Substitutions in a nanobody against a Bacillaceae flagellar protein

Target, a flagellar protein from Bacillaceae: MSQRNIDIAPQTWDKIAHKAIEANKMGVTEALFITANAALIVSTENNKVITVMDRDEATSQIFTKINGTIIIDK

Starting nanobody, numbered sequentially along the chain: QVQLQESGGGLVQAGGSLRLSCAASGTLVSDYVMGWYRQAPGKERELVAGIHVVGGTIYADSVKSRFTISRDNAKNTVYLQMNSLKPEDTAVYYCAARYYDSPEYSYWGQGTQVTVSS

Backbone model:
Amino acid sequence: MSQRNIDIAPQTWDKIAHKAIEANKMGVTEALFITANAALIVSTENNKVITVMDRDEATSQIFTKINGTIIIDK
Amino acid sequence: QVQLQESGGGLVQAGGSLRLSCAASGTLVSDYVMGWYRQAPGKERELVAGIHVVGGTIYADSVKSRFTISRDNAKNTVYLQMNSLKPEDTAVYYCAARYYDSPEYSYWGQGTQVTVSS
């Protein structure tokens, strides 16, 4: 099975998890996370990453099912 | 009390495969950042693979594409599938757990020996 193993640092994963919890409390159910080298779709209600892509791939996408966007500097 | 128990280590020829298991008790593996670390004699313990609470995975460059970390919540167990093993992979492998907002792993298993012969 093909998996996306884009390099995301442990500290960045920690921030993603923290922000996903915060976003869910605000009513977000599916969020777009933008990091320095990746874009991620995260189910904040299920606390689970759905998709990981690099920033170049992300520029060609239209995100129609998210209801929140979180930008992480690193 | 959280306890982690590794199993599945052993002696294997280069090019072979092993699957390590880390069974948890006293908590759910899904609530923690879970990691596999290894330590060869005379070397510092190094991260091999991690799986985050949100399911994202992390691998050391030296094992990328050869090792796969996974989590089975029903069995409360984390696995490390190790393929294409090399003698350089010889080490004691440890399972570890931390909260996502903690900088350090708080819980460690006792380790399982993996020895890869040529």

All structures and effects described here were computed, not measured by experiment.

The first step was V54Y, in the nanobody's CDR2. The valine lay against target W13, A17, N47 and V49 and shared a backbone hydrogen bond with V49. Versus the starting design, the variant was predicted to be the weaker binder. It could not be placed reliably on the target, perhaps because tyrosine was too large for this hollow between helix and strand.

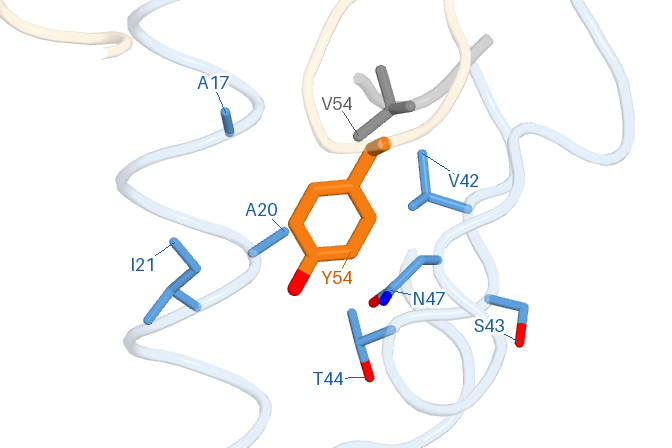
V54Y near target A17, I21, V42 and N47, with the old side chain gray, the new one orange and target residues blue. The close-ups each come from a single predicted structure, whose polar contacts are dashed; the description keeps to bonds found in a majority of the models.

Next came G56Y, at a CDR2 glycine that only grazed target W13. The substitution produced weaker predicted binding, and the starting design remained the baseline. The binding geometry became uncertain. Glycine takes little room and allows unusual backbone angles, and either property may have mattered.

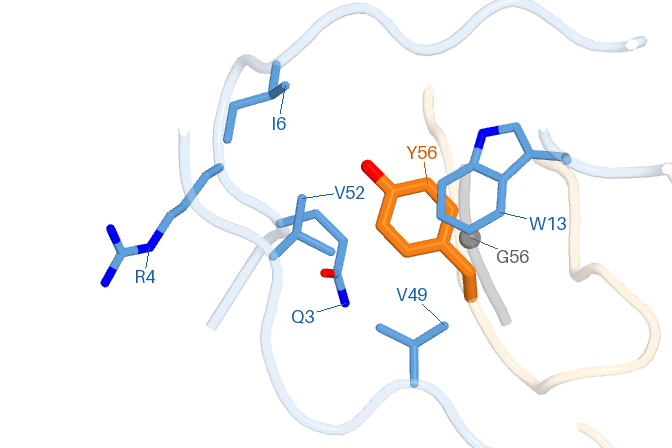
G56Y near target Q3, W13 and V49.

In I58L+R98W, the CDR2 isoleucine had rested on target P10 and W13, while the CDR3 arginine had formed a salt bridge with target D14. With both substitutions present, modelled binding was diminished. No dependable pose emerged. Tryptophan cannot replace the charge pairing, but the leucine may also have contributed.

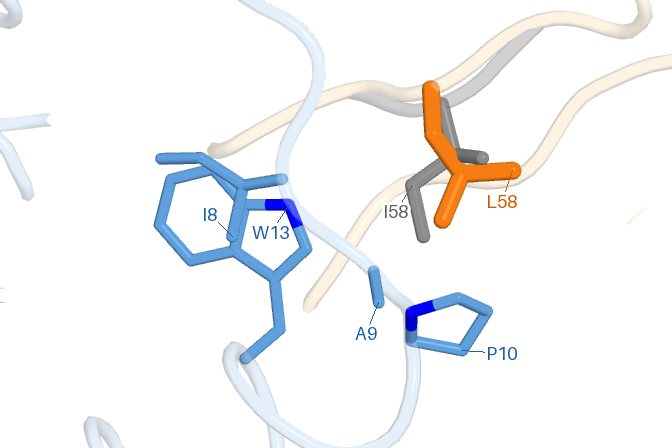
I58L near target I8, P10 and W13, with the variant laid onto the earlier pose.

T57F replaced a CDR2 threonine that just brushed target W13. Versus the baseline, this variant was predicted to be much the stronger binder, and it was carried forward. F57 lay against target Q3 and hydrogen-bonded to it through its own backbone. Engaging the target's N-terminal loop apparently outweighed the loss of a bond from nanobody H52 to the backbone of target D14.

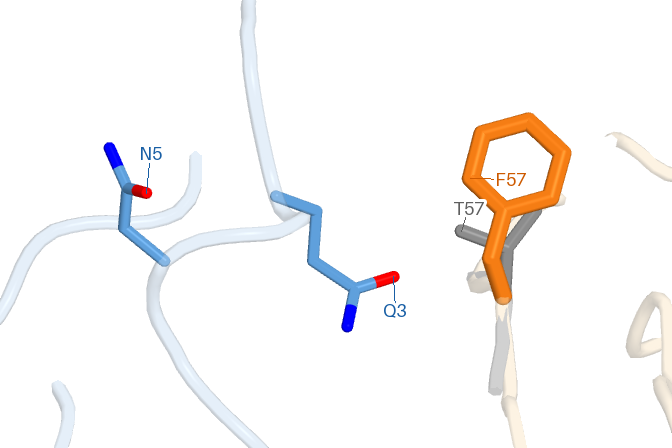
T57F near target Q3 and N5.

H52Y+V54D changed two CDR2 residues. The histidine had leaned on target W13 and hydrogen-bonded to D14, and the valine had filled the hollow by target A17 and V49. The pair produced far weaker predicted binding and was dropped. The complex was poorly defined. Burying a charge among nonpolar groups is costly, and tyrosine might crowd the histidine's site, but the effects could not be separated.

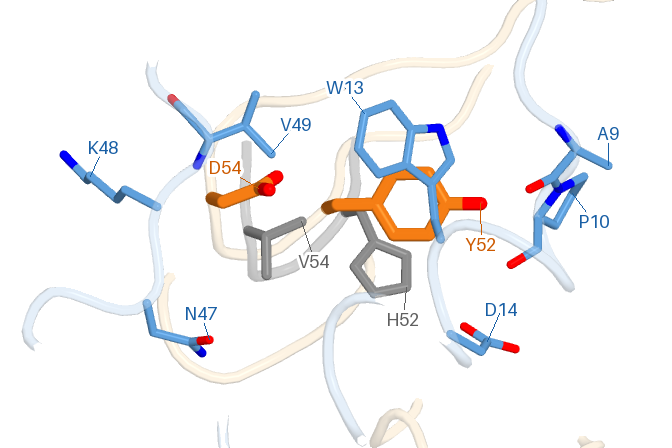
H52Y+V54D near target W13, D14, N47 and V49, with the variant laid onto the earlier pose.

F57S removed the ring that sat against target Q3. With serine there, computed binding was sharply diminished, so phenylalanine stayed. No reliable placement was found. Serine keeps the same backbone groups, which suggested that the large side chain was needed to hold this contact together.

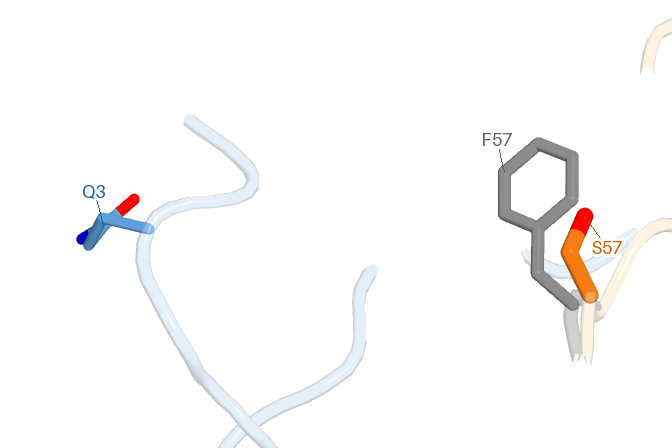
F57S near target Q3.

G56N returned to the glycine, which now lightly touched target Q3 and W13. The variant was predicted to bind far more weakly than the baseline. Its pose was unresolved. Asparagine often stands in for glycine in turns, so lack of room may have mattered as well as backbone shape.

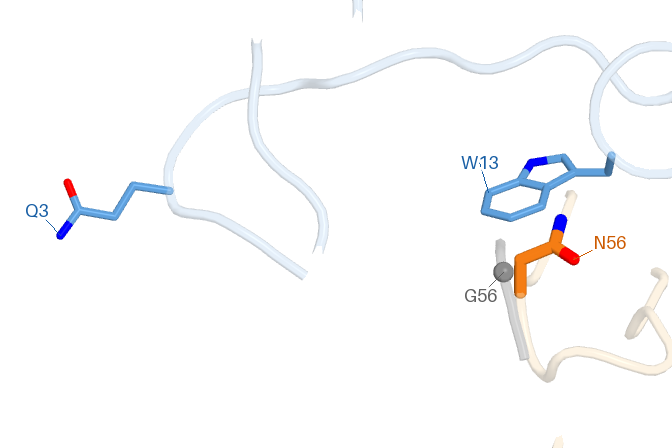
G56N near target Q3 and W13.

I58T put a smaller, polar residue where isoleucine met target P10 and W13. It left predicted binding essentially unaltered, and the baseline was kept. T58 still touched P10, lost W13 and gained a hydrogen bond to the backbone of target I8. The new polar contact plausibly offset the lost nonpolar one.

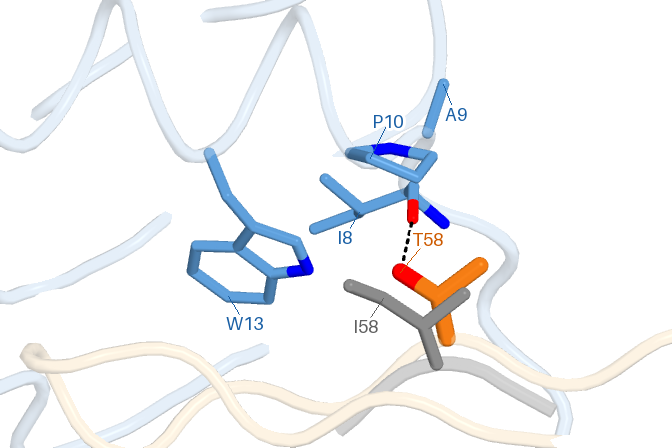
I58T near target I8, P10 and W13.

G56F placed a phenyl ring at the glycine bordering target Q3 and W13. In its presence, modelled binding fell steeply. The nanobody had no well-defined position, and the shared result with tyrosine and asparagine suggested that polarity was not the issue.

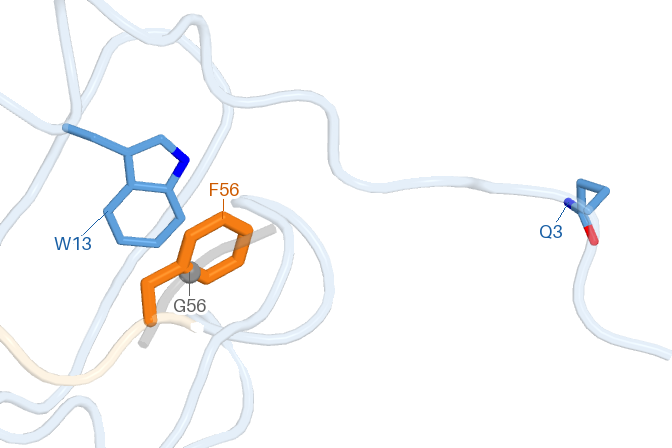
G56F near target Q3 and W13.

H52Y+F57T replaced the histidine contacting target W13 and D14 and restored threonine in place of the ring on target Q3. Versus the baseline, the variant was expected to be much the weaker binder. Its geometry was uncertain. Reversing the earlier gain at position 57 could explain that alone, so little was learned about H52Y.

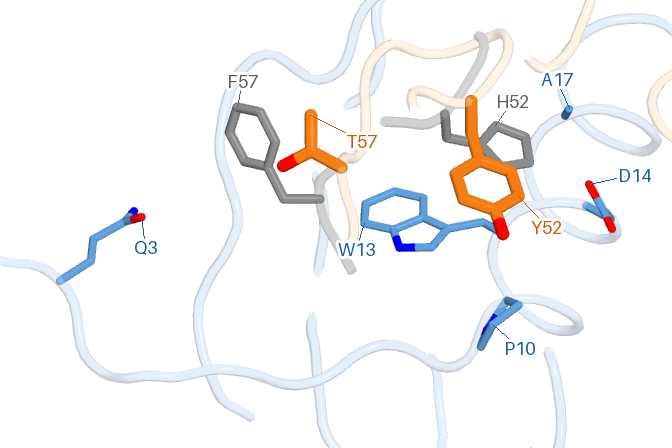
H52Y+F57T near target Q3, W13 and D14.

G56V introduced a compact, branched side chain at the glycine skimming target Q3 and W13. It produced far weaker predicted binding, with no trustworthy pose. Valine restricts the backbone and adds bulk close to it, either of which could have disturbed the loop.

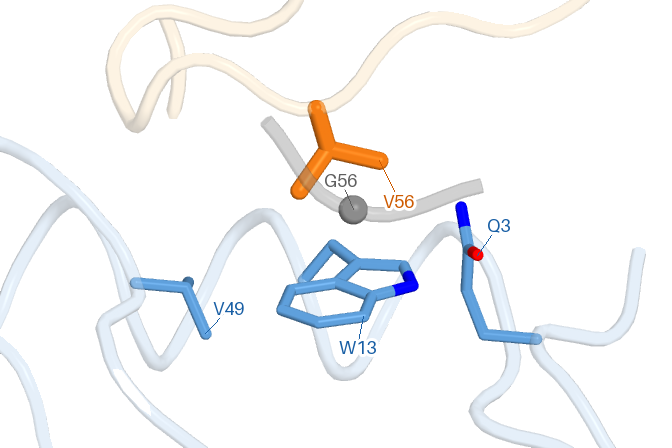
G56V near target Q3, W13 and V49.

G56L+F57Y changed that glycine, with its faint contacts to target Q3 and W13, together with the phenylalanine lying on Q3. With this pair, computed binding was greatly diminished, and the baseline stood. The complex could not be modelled with confidence. Earlier steps made the loss of glycine a sufficient explanation, leaving the tyrosine's effect unknown.

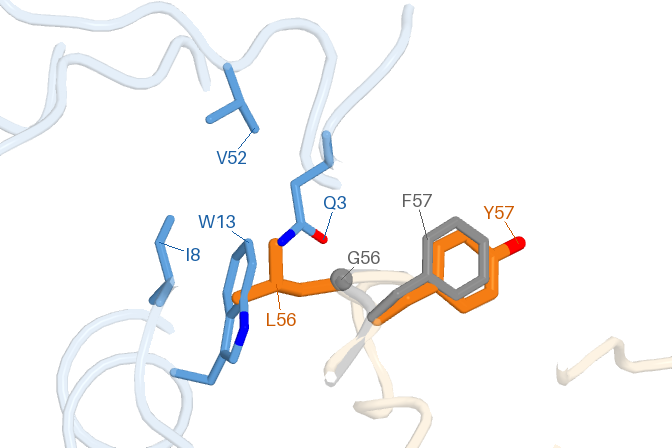
G56L+F57Y near target Q3, I8 and W13, with the variant laid onto the earlier pose.

I58F enlarged the nanobody residue resting on target P10 and W13. The variant was predicted to be the stronger binder and became the baseline, now carrying T57F+I58F. F58 lay on P10 but no longer on W13, and nanobody H52 regained its bond to the backbone of target D14. Aromatic rings stack well on proline, which may explain the gain.

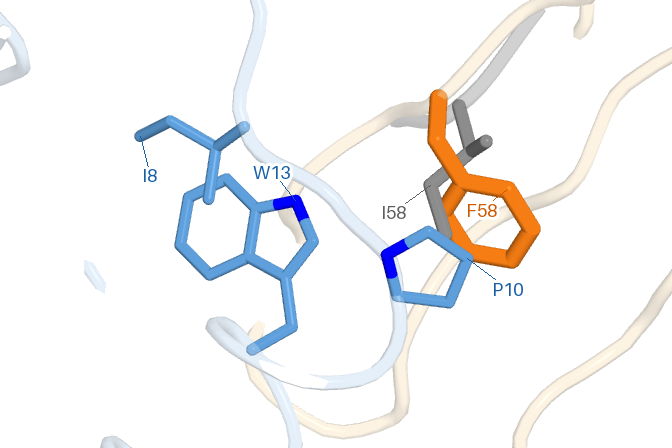
I58F near target I8, P10 and W13.

In G56N+Y100F, the glycine had grazed target M1, Q3 and W13, and the CDR3 tyrosine had covered A17, H18 and I21 on the target's helix. The combination produced far weaker predicted binding and was discarded. The nanobody adopted a different pose: N56 hydrogen-bonded to target D7, while F100 sat among target W13, I16, A17, A20, V42 and N47 to V49. These contacts evidently did not make up for the original arrangement. G56N had already been costly alone, so Y100F could not be blamed.

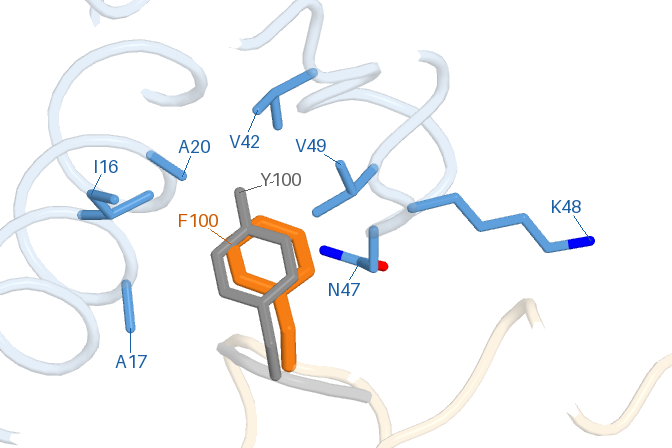
Y100F near target I16, A17, A20, V42 and V49, with the old binder laid onto the new pose.

G56L+Y100L put leucine at both the glycine beside target M1, Q3 and W13 and the tyrosine on target A17, H18 and I21. In their presence, modelled binding was severely diminished. No credible pose was obtained. Leucine might cover the helix less well, but the missing glycine again obscured the role of position 100.

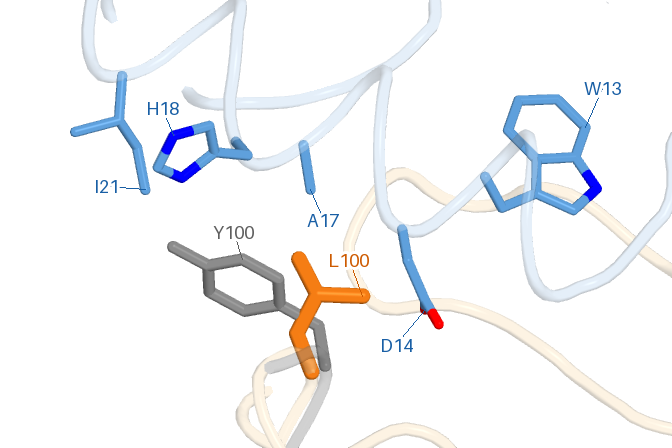
Y100L near target A17, H18 and I21, with the variant laid onto the earlier pose.

F58Y+R98H altered the ring on target P10 and the arginine paired with target D14. Versus the baseline, the variant was predicted to bind far more weakly. Y58 still lay on P10, but H98 made no consistent target contact, and nanobody H52 lost its bond to the D14 backbone. Histidine is shorter and mostly uncharged, so the missing salt bridge was the likeliest cause, though neither substitution was tested alone.

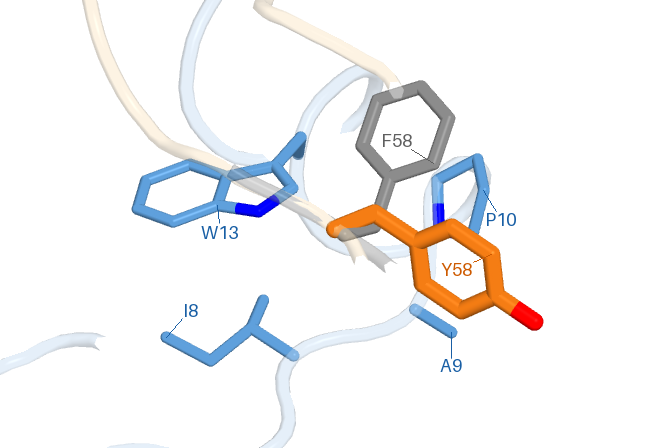
F58Y near target I8, P10 and W13.

F57Q replaced a residue that by now lay against target M1 and Q3, with its backbone hydrogen-bonded to target Q3 and W13. It produced weaker predicted binding and was not kept. Q57 merely brushed target I8 and W13, and the hydrogen bonds were gone. A flexible polar chain apparently could not support the contact as a flat ring did.

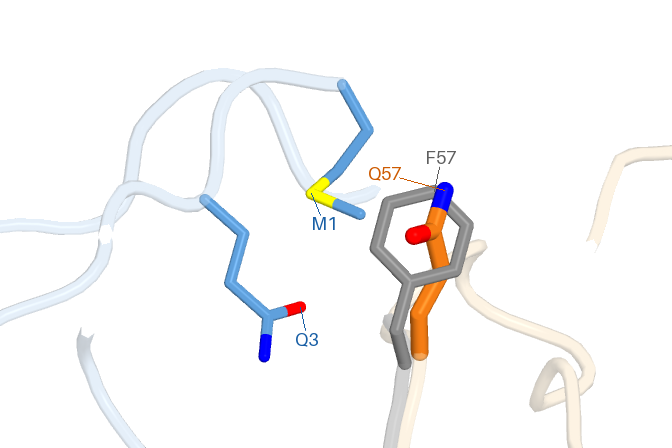
F57Q near target M1 and Q3.

V53L+F57Y changed a CDR2 valine whose backbone bonded to target K48, along with the phenylalanine contacting target M1, Q3 and W13. With both present, predicted binding was enhanced, and the pair was carried forward. L53 kept the bond to K48. Y57 lost M1 but retained the Q3 contact and both backbone bonds, and added hydrogen bonds to the backbone of target Q3 and R4. The hydroxyl offered a plausible reason for the gain, although a contribution from leucine could not be excluded.

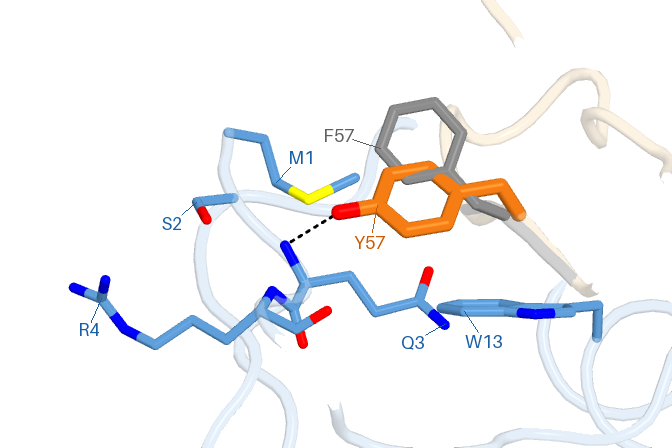
F57Y near target M1, Q3, R4 and W13.

That variant, V53L+T57Y+I58F relative to the start, was the best overall, with a confidently modelled interface and far stronger predicted binding than the starting nanobody.

Final nanobody: QVQLQESGGGLVQAGGSLRLSCAASGTLVSDYVMGWYRQAPGKERELVAGIHLVGGYFYADSVKSRFTISRDNAKNTVYLQMNSLKPEDTAVYYCAARYYDSPEYSYWGQGTQVTVSS

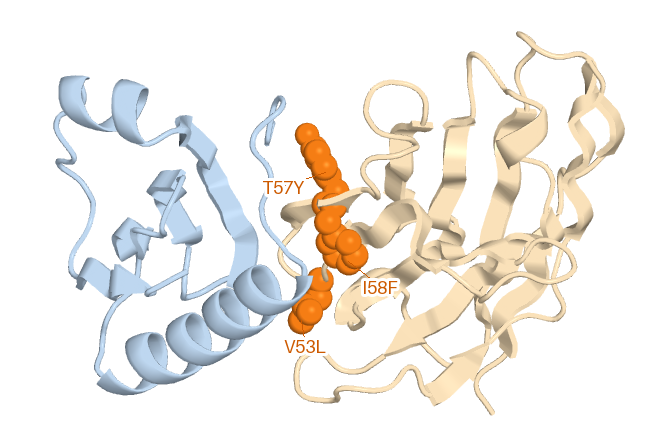
The final complex, with the target pale blue, the nanobody pale orange and side chains that differ from the start shown as orange spheres.

The predictions favored an interface carried mainly by CDR2, gathered around target W13. They preferred an aromatic ring at nanobody position 57, against target Q3, with tyrosine also able to bond to the backbone of the target's N-terminal loop. At position 58 they favored phenylalanine, which in the final model touched both target P10 and W13. A compact nonpolar residue at 54 appeared to suit the hollow by target A17 and V49, while the backbones of nanobody residues 53 and 54 bonded to the target's strand.

The best model also kept nanobody H52 and R98 on target D14, Y100 along the target's helix, and framework K64 in a salt bridge with target D7. None was substituted alone, so the case for histidine, the two positive charges and tyrosine rested largely on their contacts. The predictions argued against bulk at 54, against small or flexible polar residues at 57, and probably against losing the charge at 98. Most consistently, they favored leaving glycine at 56: although it hardly touched the target, every variant that replaced it was predicted to bind more weakly.